# Substitutions in a nanobody directed at a Marseillevirus protein

The target is a DUF5858 domain-containing protein from an unclassified Marseillevirus.

Target sequence: MFRVTQNIHFHLPDSDITIPFVFTKKEEVQEFCKFCDALFEDSEYVFEWEEESSGNVFSLNADVDTLVITVHNKTGLSVEWRLDVSRSVKRSFKGAKNNISKFLE

Starting nanobody, numbered sequentially like the target: QVQLQESGGGLVQAGGSLRLSCAASGGNVFFLYMAWFRQAPGKAREFAAGIYYAGGRADYEDSVKGRFTISRDNAKNTMYLQMNSLKPEDTAVYYCAASKLSVSSRRIKESDLDYWGKGTQVTVSS

All structures and binding effects described here are predicted by computation, not measured in the laboratory.

Mutant 1. If the starting binder is edited by Y53L+S104D, it is predicted to bind less strongly. In the parent, Y53 of CDR2 rests against target V57 and H72 and hydrogen-bonds through its backbone to target E48, while S104 of CDR3 lies against target Y45. The mutant has no reliable pose, so neither substitution can be singled out. The parent stays.

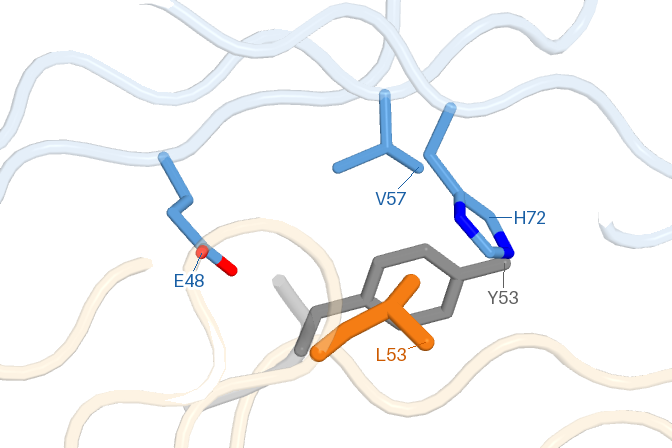
Y53L near target E48, V57 and H72, with the old side chain gray, the new one orange and target residues blue. In every panel, a dashed line is a polar contact in that particular model; the description keeps to bonds found in a majority of the models.

Mutant 2. Following G55S, predicted binding is enhanced. Glycine at this CDR2 position makes no lasting contact, whereas serine hydrogen-bonds to target E48 through both backbone and side chain. A small hydroxyl donor suits a carboxylate, which probably explains the gain. This mutant becomes the parent.

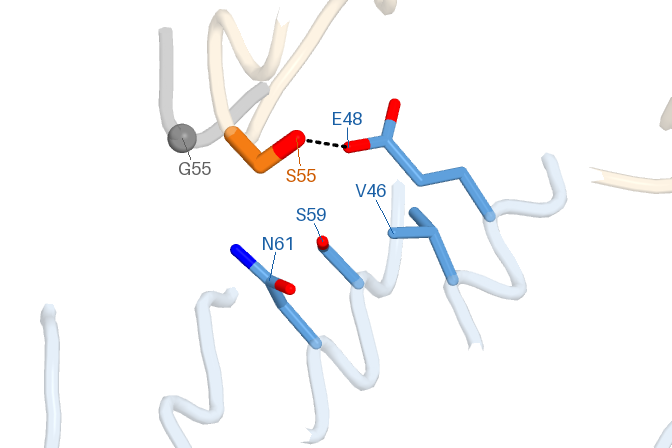
G55S with target V46, E48, S59 and N61.

Mutant 3. Y52R+S55G is expected to weaken the complex. Arginine lies against target V46 and E48 as tyrosine did, but glycine gives up the bonds to E48, and the pose shifts. Binder S104 gains a hydrogen bond to the target V46 backbone and R106 a salt bridge to target E44, while L32 leaves target W49 and R57 leaves target V46 and N61. Undoing G55S plausibly accounts for some of the decline. The parent is kept.

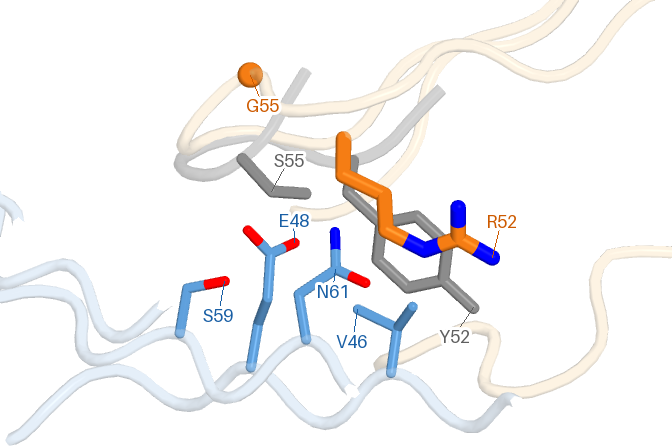
Y52R+S55G with target V46, E48, S59 and N61.

Mutant 4. For Y53I+R106W, the predicted binding outlook is strongly negative. The parent's Y53 both packs against and hydrogen-bonds to target H72, whereas R106 in CDR3 has no stable partner. No dependable pose emerges. Loss of the tyrosine is the more obvious suspect, although the bulky tryptophan may contribute. Neither is retained.

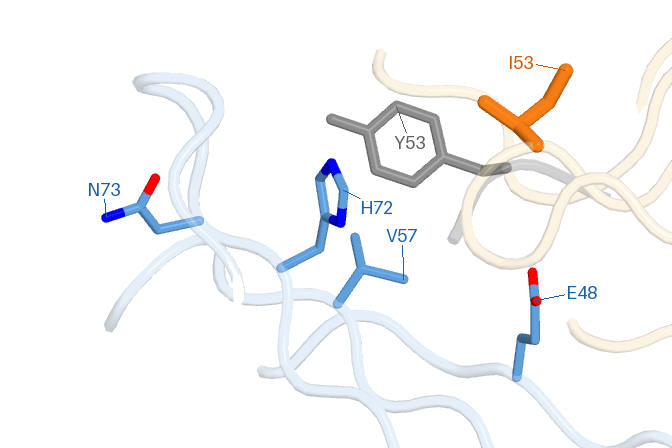
Y53I with target E48, V57 and H72.

Mutant 5. Modelled binding after A54L+S104R falls sharply relative to the parent. Binder A54 offers a backbone hydrogen bond to target E48, and S104 only grazes target E31 and Y45. Both replacements are much larger and may crowd the interface, but the mutant cannot be placed with confidence. The parent stands.

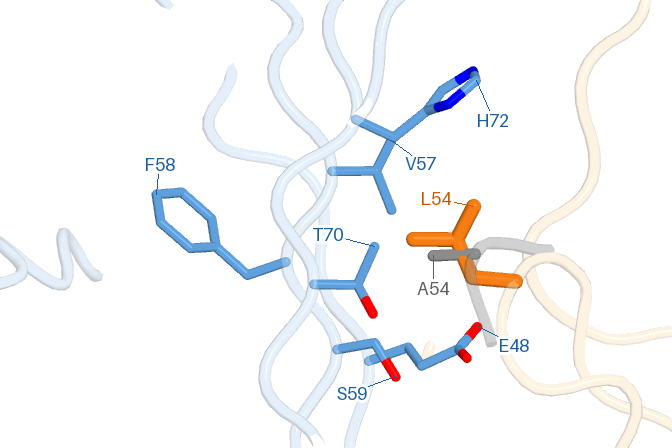
A54L with target E48, V57, S59 and H72.

Mutant 6. With A54Y+R57I, the binder is predicted to bind far less strongly. The parent's R57, in CDR2, forms a salt bridge with target E44, touches V46 and hydrogen-bonds to N61. Isoleucine cannot supply those polar interactions, and tyrosine adds bulk where binder A54 meets target E48. The pose is again uncertain, and the pair is discarded.

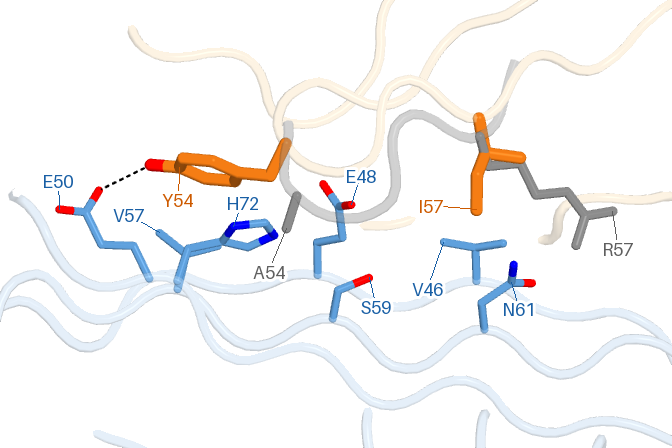
A54Y+R57I with target E44, V46, E48 and N61.

Mutant 7. Following F30I+Y52F, predicted binding improves. In CDR1, isoleucine keeps the contact with target V57 but drops the phenylalanine's contact with E50. In CDR2, F52 covers target V46 and E48 just as tyrosine did, suggesting that the hydroxyl is dispensable. The contacts do not explain the gain or show which substitution provides it. Both are carried into the new parent.

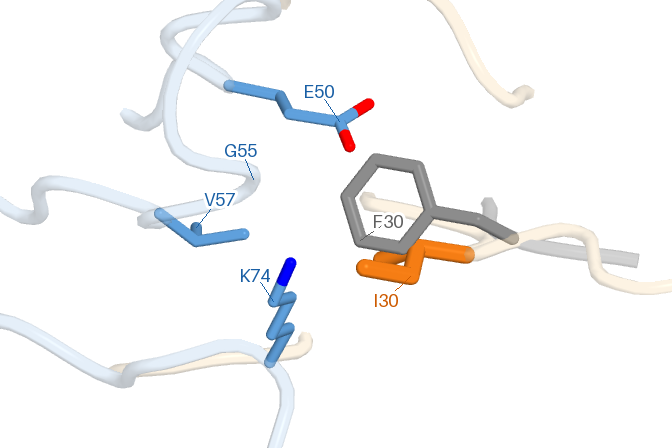
F30I with target E50, G55 and V57.

Mutant 8. S104G is expected to leave the complex about as stable as before. In the current parent, S104 hydrogen-bonds to target E31 and Y45 and packs against Y45 and F47. Glycine merely brushes these residues and target V46. The serine's interactions thus seem to bring little net benefit, perhaps because water serves such polar groups equally well. The parent is unchanged.

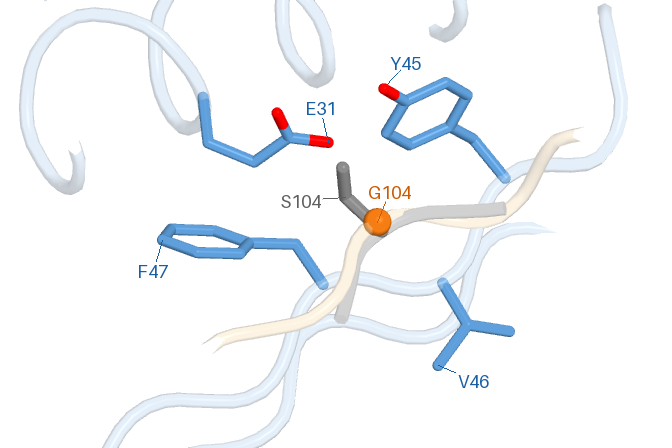
S104G with target E31, Y45, V46 and F47.

Mutant 9. The computed outlook for F52K+R106Y is strongly unfavorable. Lysine still reaches target V46 and E48, and Y106, like the arginine, finds no lasting partner. Binder S104 loses its hold on target E31 and Y45, though mutant 8 suggests that this alone costs little. A flexible, charged chain may cover V46 less well than a flat ring. The parent remains.

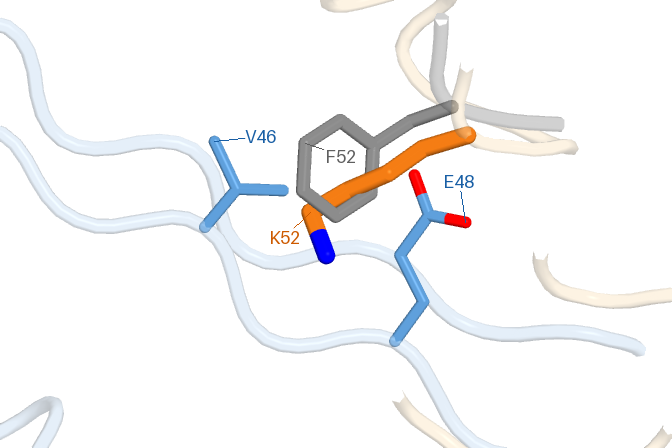
F52K with target V46 and E48.

Mutant 10. According to the model, binding after Y53N+S102V drops steeply. Asparagine removes the ring that lies against target V57 and H72, and valine puts a branched, nonpolar group where S102 of CDR3 skims target F47, E48 and W49. With no trustworthy pose, their effects cannot be separated. Both are dropped.

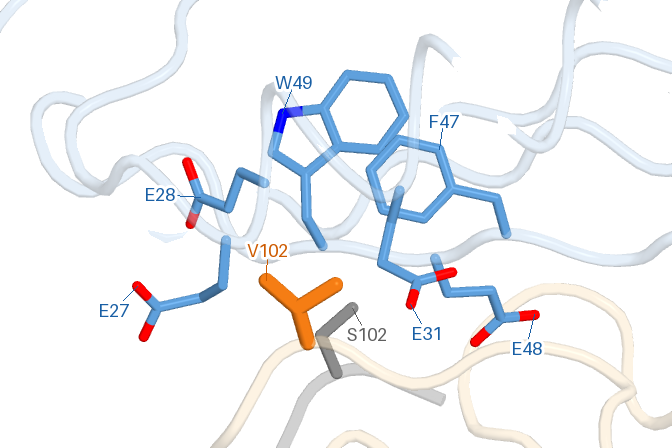
S102V with target F47, E48 and W49.

Mutant 11. If edited by I30N+S55D, the binder is predicted to hold the target much more weakly. Asparagine replaces a hydrophobic partner for target V57, and aspartate puts a negative charge where serine donated a hydrogen bond to target E48. Repulsion between carboxylates is a reasonable inference, but no convincing pose is available to support it. The parent is kept.

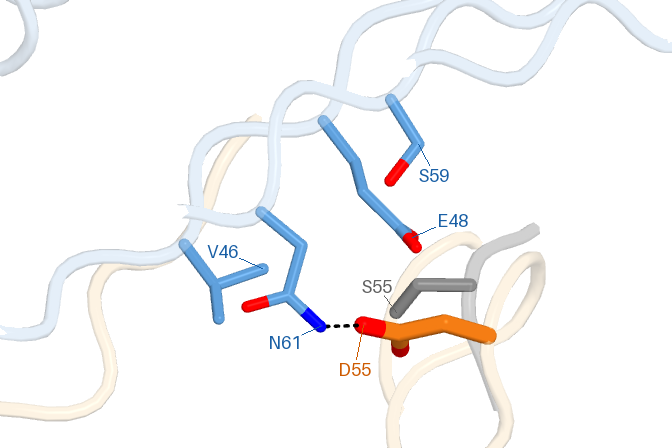
S55D with target V46, E48, S59 and N61.

Mutant 12. Following R57K, predicted binding is essentially unaltered. Lysine keeps the packing against target V46 but lacks the salt bridge to E44 and the hydrogen bond to N61. Those polar contacts therefore appear expendable here, and a long, positively charged side chain beside V46 may suffice. The parent keeps its arginine.

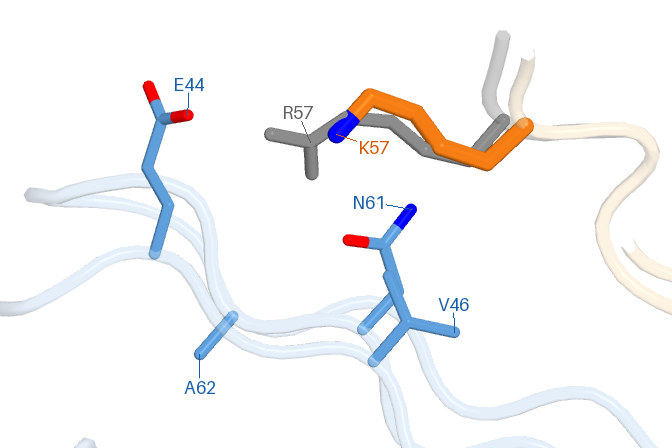
R57K with target E44, V46 and N61.

Mutant 13. S55G+S102T is expected to loosen the complex. Threonine makes firmer contact than serine, packing on target F47 and hydrogen-bonding to the E48 backbone. However, glycine forfeits the bonds from position 55 to target E48, and binder S104 loses its bond to target Y45. The result agrees with mutant 2 in favoring S55 and leaves the value of T102 unresolved. The parent stays.

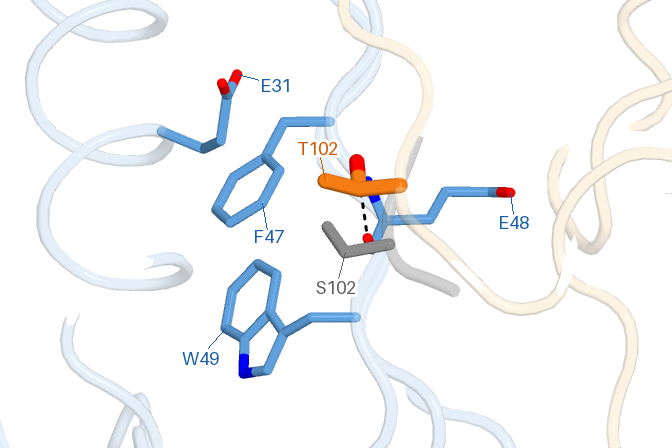
S102T with target E31, F47, E48 and W49.

Mutant 14. For F52S+Y53L, the modelled binding outlook is very poor. The pair removes neighboring CDR2 rings, one lying on target V46 and E48 and the other on V57 and H72. The smaller side chains probably cover too little of this surface, although the pose is too uncertain to say. Neither is adopted.

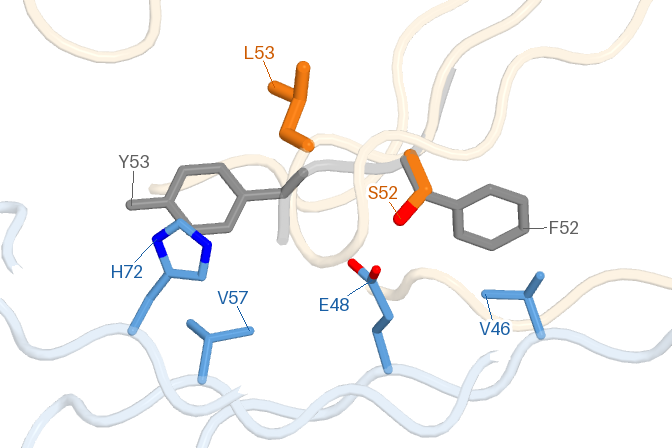
Y53L+F52S laid onto the parent's pose, with target V46, E48, V57 and H72.

Mutant 15. Computed binding after I30W+R106Y moves downward from the parent. Tryptophan keeps the contact with target V57 and extends to K74, and Y106 now lies against target Y45. The added contacts do not account for the decline, though removing a positive charge near an acidic surface might. The parent stands.

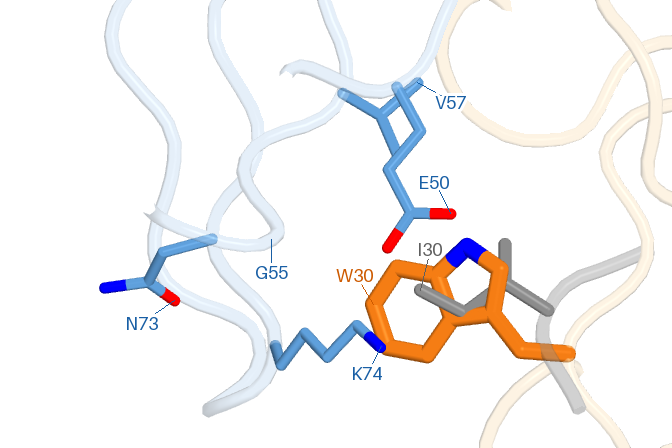
I30W with target E50, V57 and K74.

Mutant 16. With S104G+S105G, the binder is predicted to bind far more strongly. G104 only brushes the target, as in mutant 8. At position 105, a serine that grazed target V46 gives way to a glycine that hydrogen-bonds to it, backbone to backbone. Binder R57 also gains a bond to the backbone of target A62. Since S104G alone is neutral, the gain points to S105G, alone or in concert with G104. Glycine's small size and flexibility may let CDR3 settle against the target strand. This mutant becomes the parent.

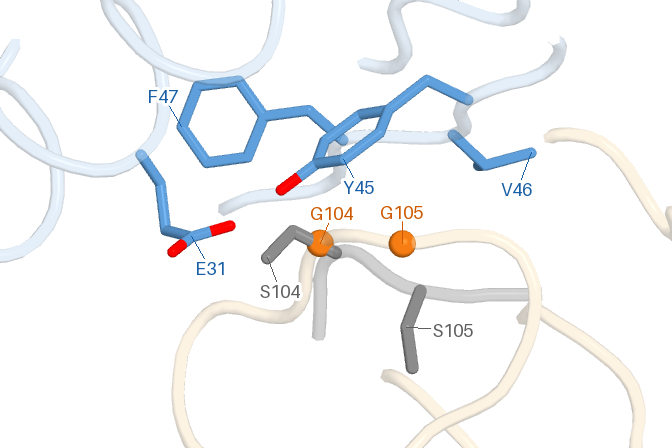
S104G+S105G with target E31, Y45, V46 and F47.

Mutant 17. Following S55T, predicted binding is greatly reduced. Threonine preserves the serine's hydrogen bonds to target E48 and its packing on N61. The losses lie elsewhere: binder R57 no longer bonds to target N61 or A62, and binder V103 loses its backbone pairing with target E48. The extra methyl group may displace neighbors in a tight site. Serine is retained.

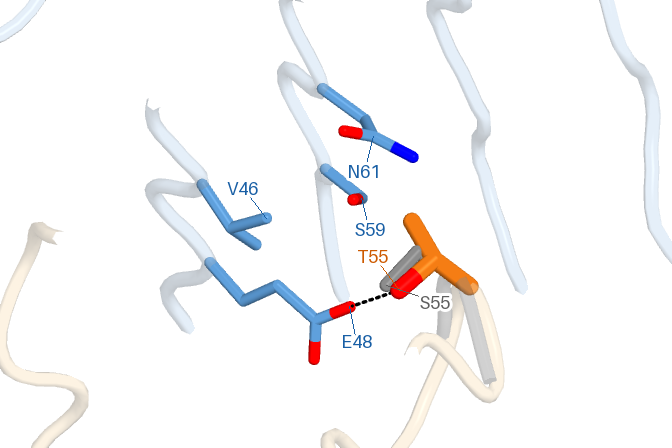
S55T with target V46, E48, S59 and N61.

Mutant 18. L32A+F52H is expected to weaken the complex considerably. In CDR1, alanine touches target E48 but abandons the leucine's contacts with W49 and V57, while the more polar H52 stays on target V46 and E48. Backbone pairing rearranges: binder K100 and S102 bond to target E50 and E48, respectively, and V103 lets go of E48. Binder I30 reaches target K74, but S102 leaves target W49 and R57 leaves target A62. Poorer hydrophobic packing may be responsible. The parent is kept.

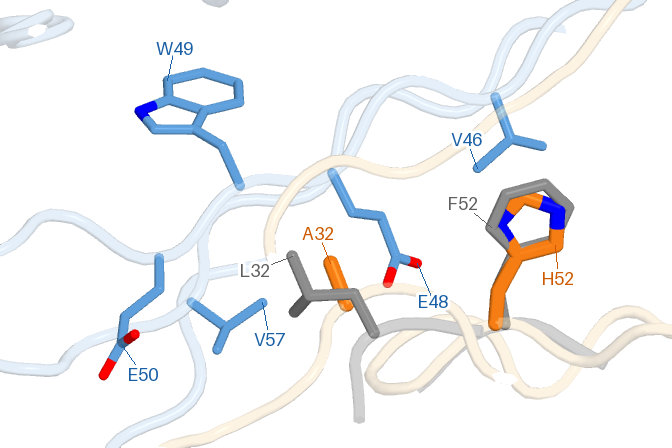
L32A+F52H with target V46, E48, W49 and V57.

The best design overall is mutant 16, which carries F30I+Y52F+G55S+S104G+S105G. It has a confidently modelled interface and is predicted to bind far better than the starting nanobody.

Final sequence: QVQLQESGGGLVQAGGSLRLSCAASGGNVIFLYMAWFRQAPGKAREFAAGIFYASGRADYEDSVKGRFTISRDNAKNTMYLQMNSLKPEDTAVYYCAASKLSVGGRRIKESDLDYWGKGTQVTVSS

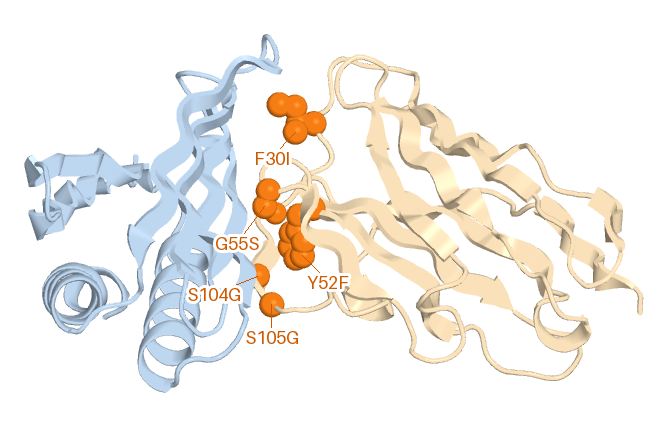
The whole final complex, with the target pale blue, the binder pale orange and side chains that differ from the start as orange spheres.

The predictions favor a binder built around the target strand containing V46 and E48. The E48 side chain takes hydrogen bonds from the backbone of binder residues 53 to 55 and from S55, where serine does better than glycine or threonine. In CDR3, V103 and G105 pair with the backbones of target E48 and V46, and glycines at 104 and 105 are favored together.

Around these bonds, the predictions favor hydrophobic and aromatic packing: binder I30 and L32 on target V57, L32 also on W49, F52 on V46 and E48, and Y53 on V57 and H72. Binder R57 and R106 meet target E44 with positive charges, although lysine serves about as well at 57.

The choice best avoided on direct evidence is threonine at 55. Replacing Y53 or R106, enlarging A54, shrinking L32, placing an acid at 55 and putting a polar or charged residue at 52 also accompany weaker predicted binding, but each is tested only alongside another substitution, so these cautions are less certain.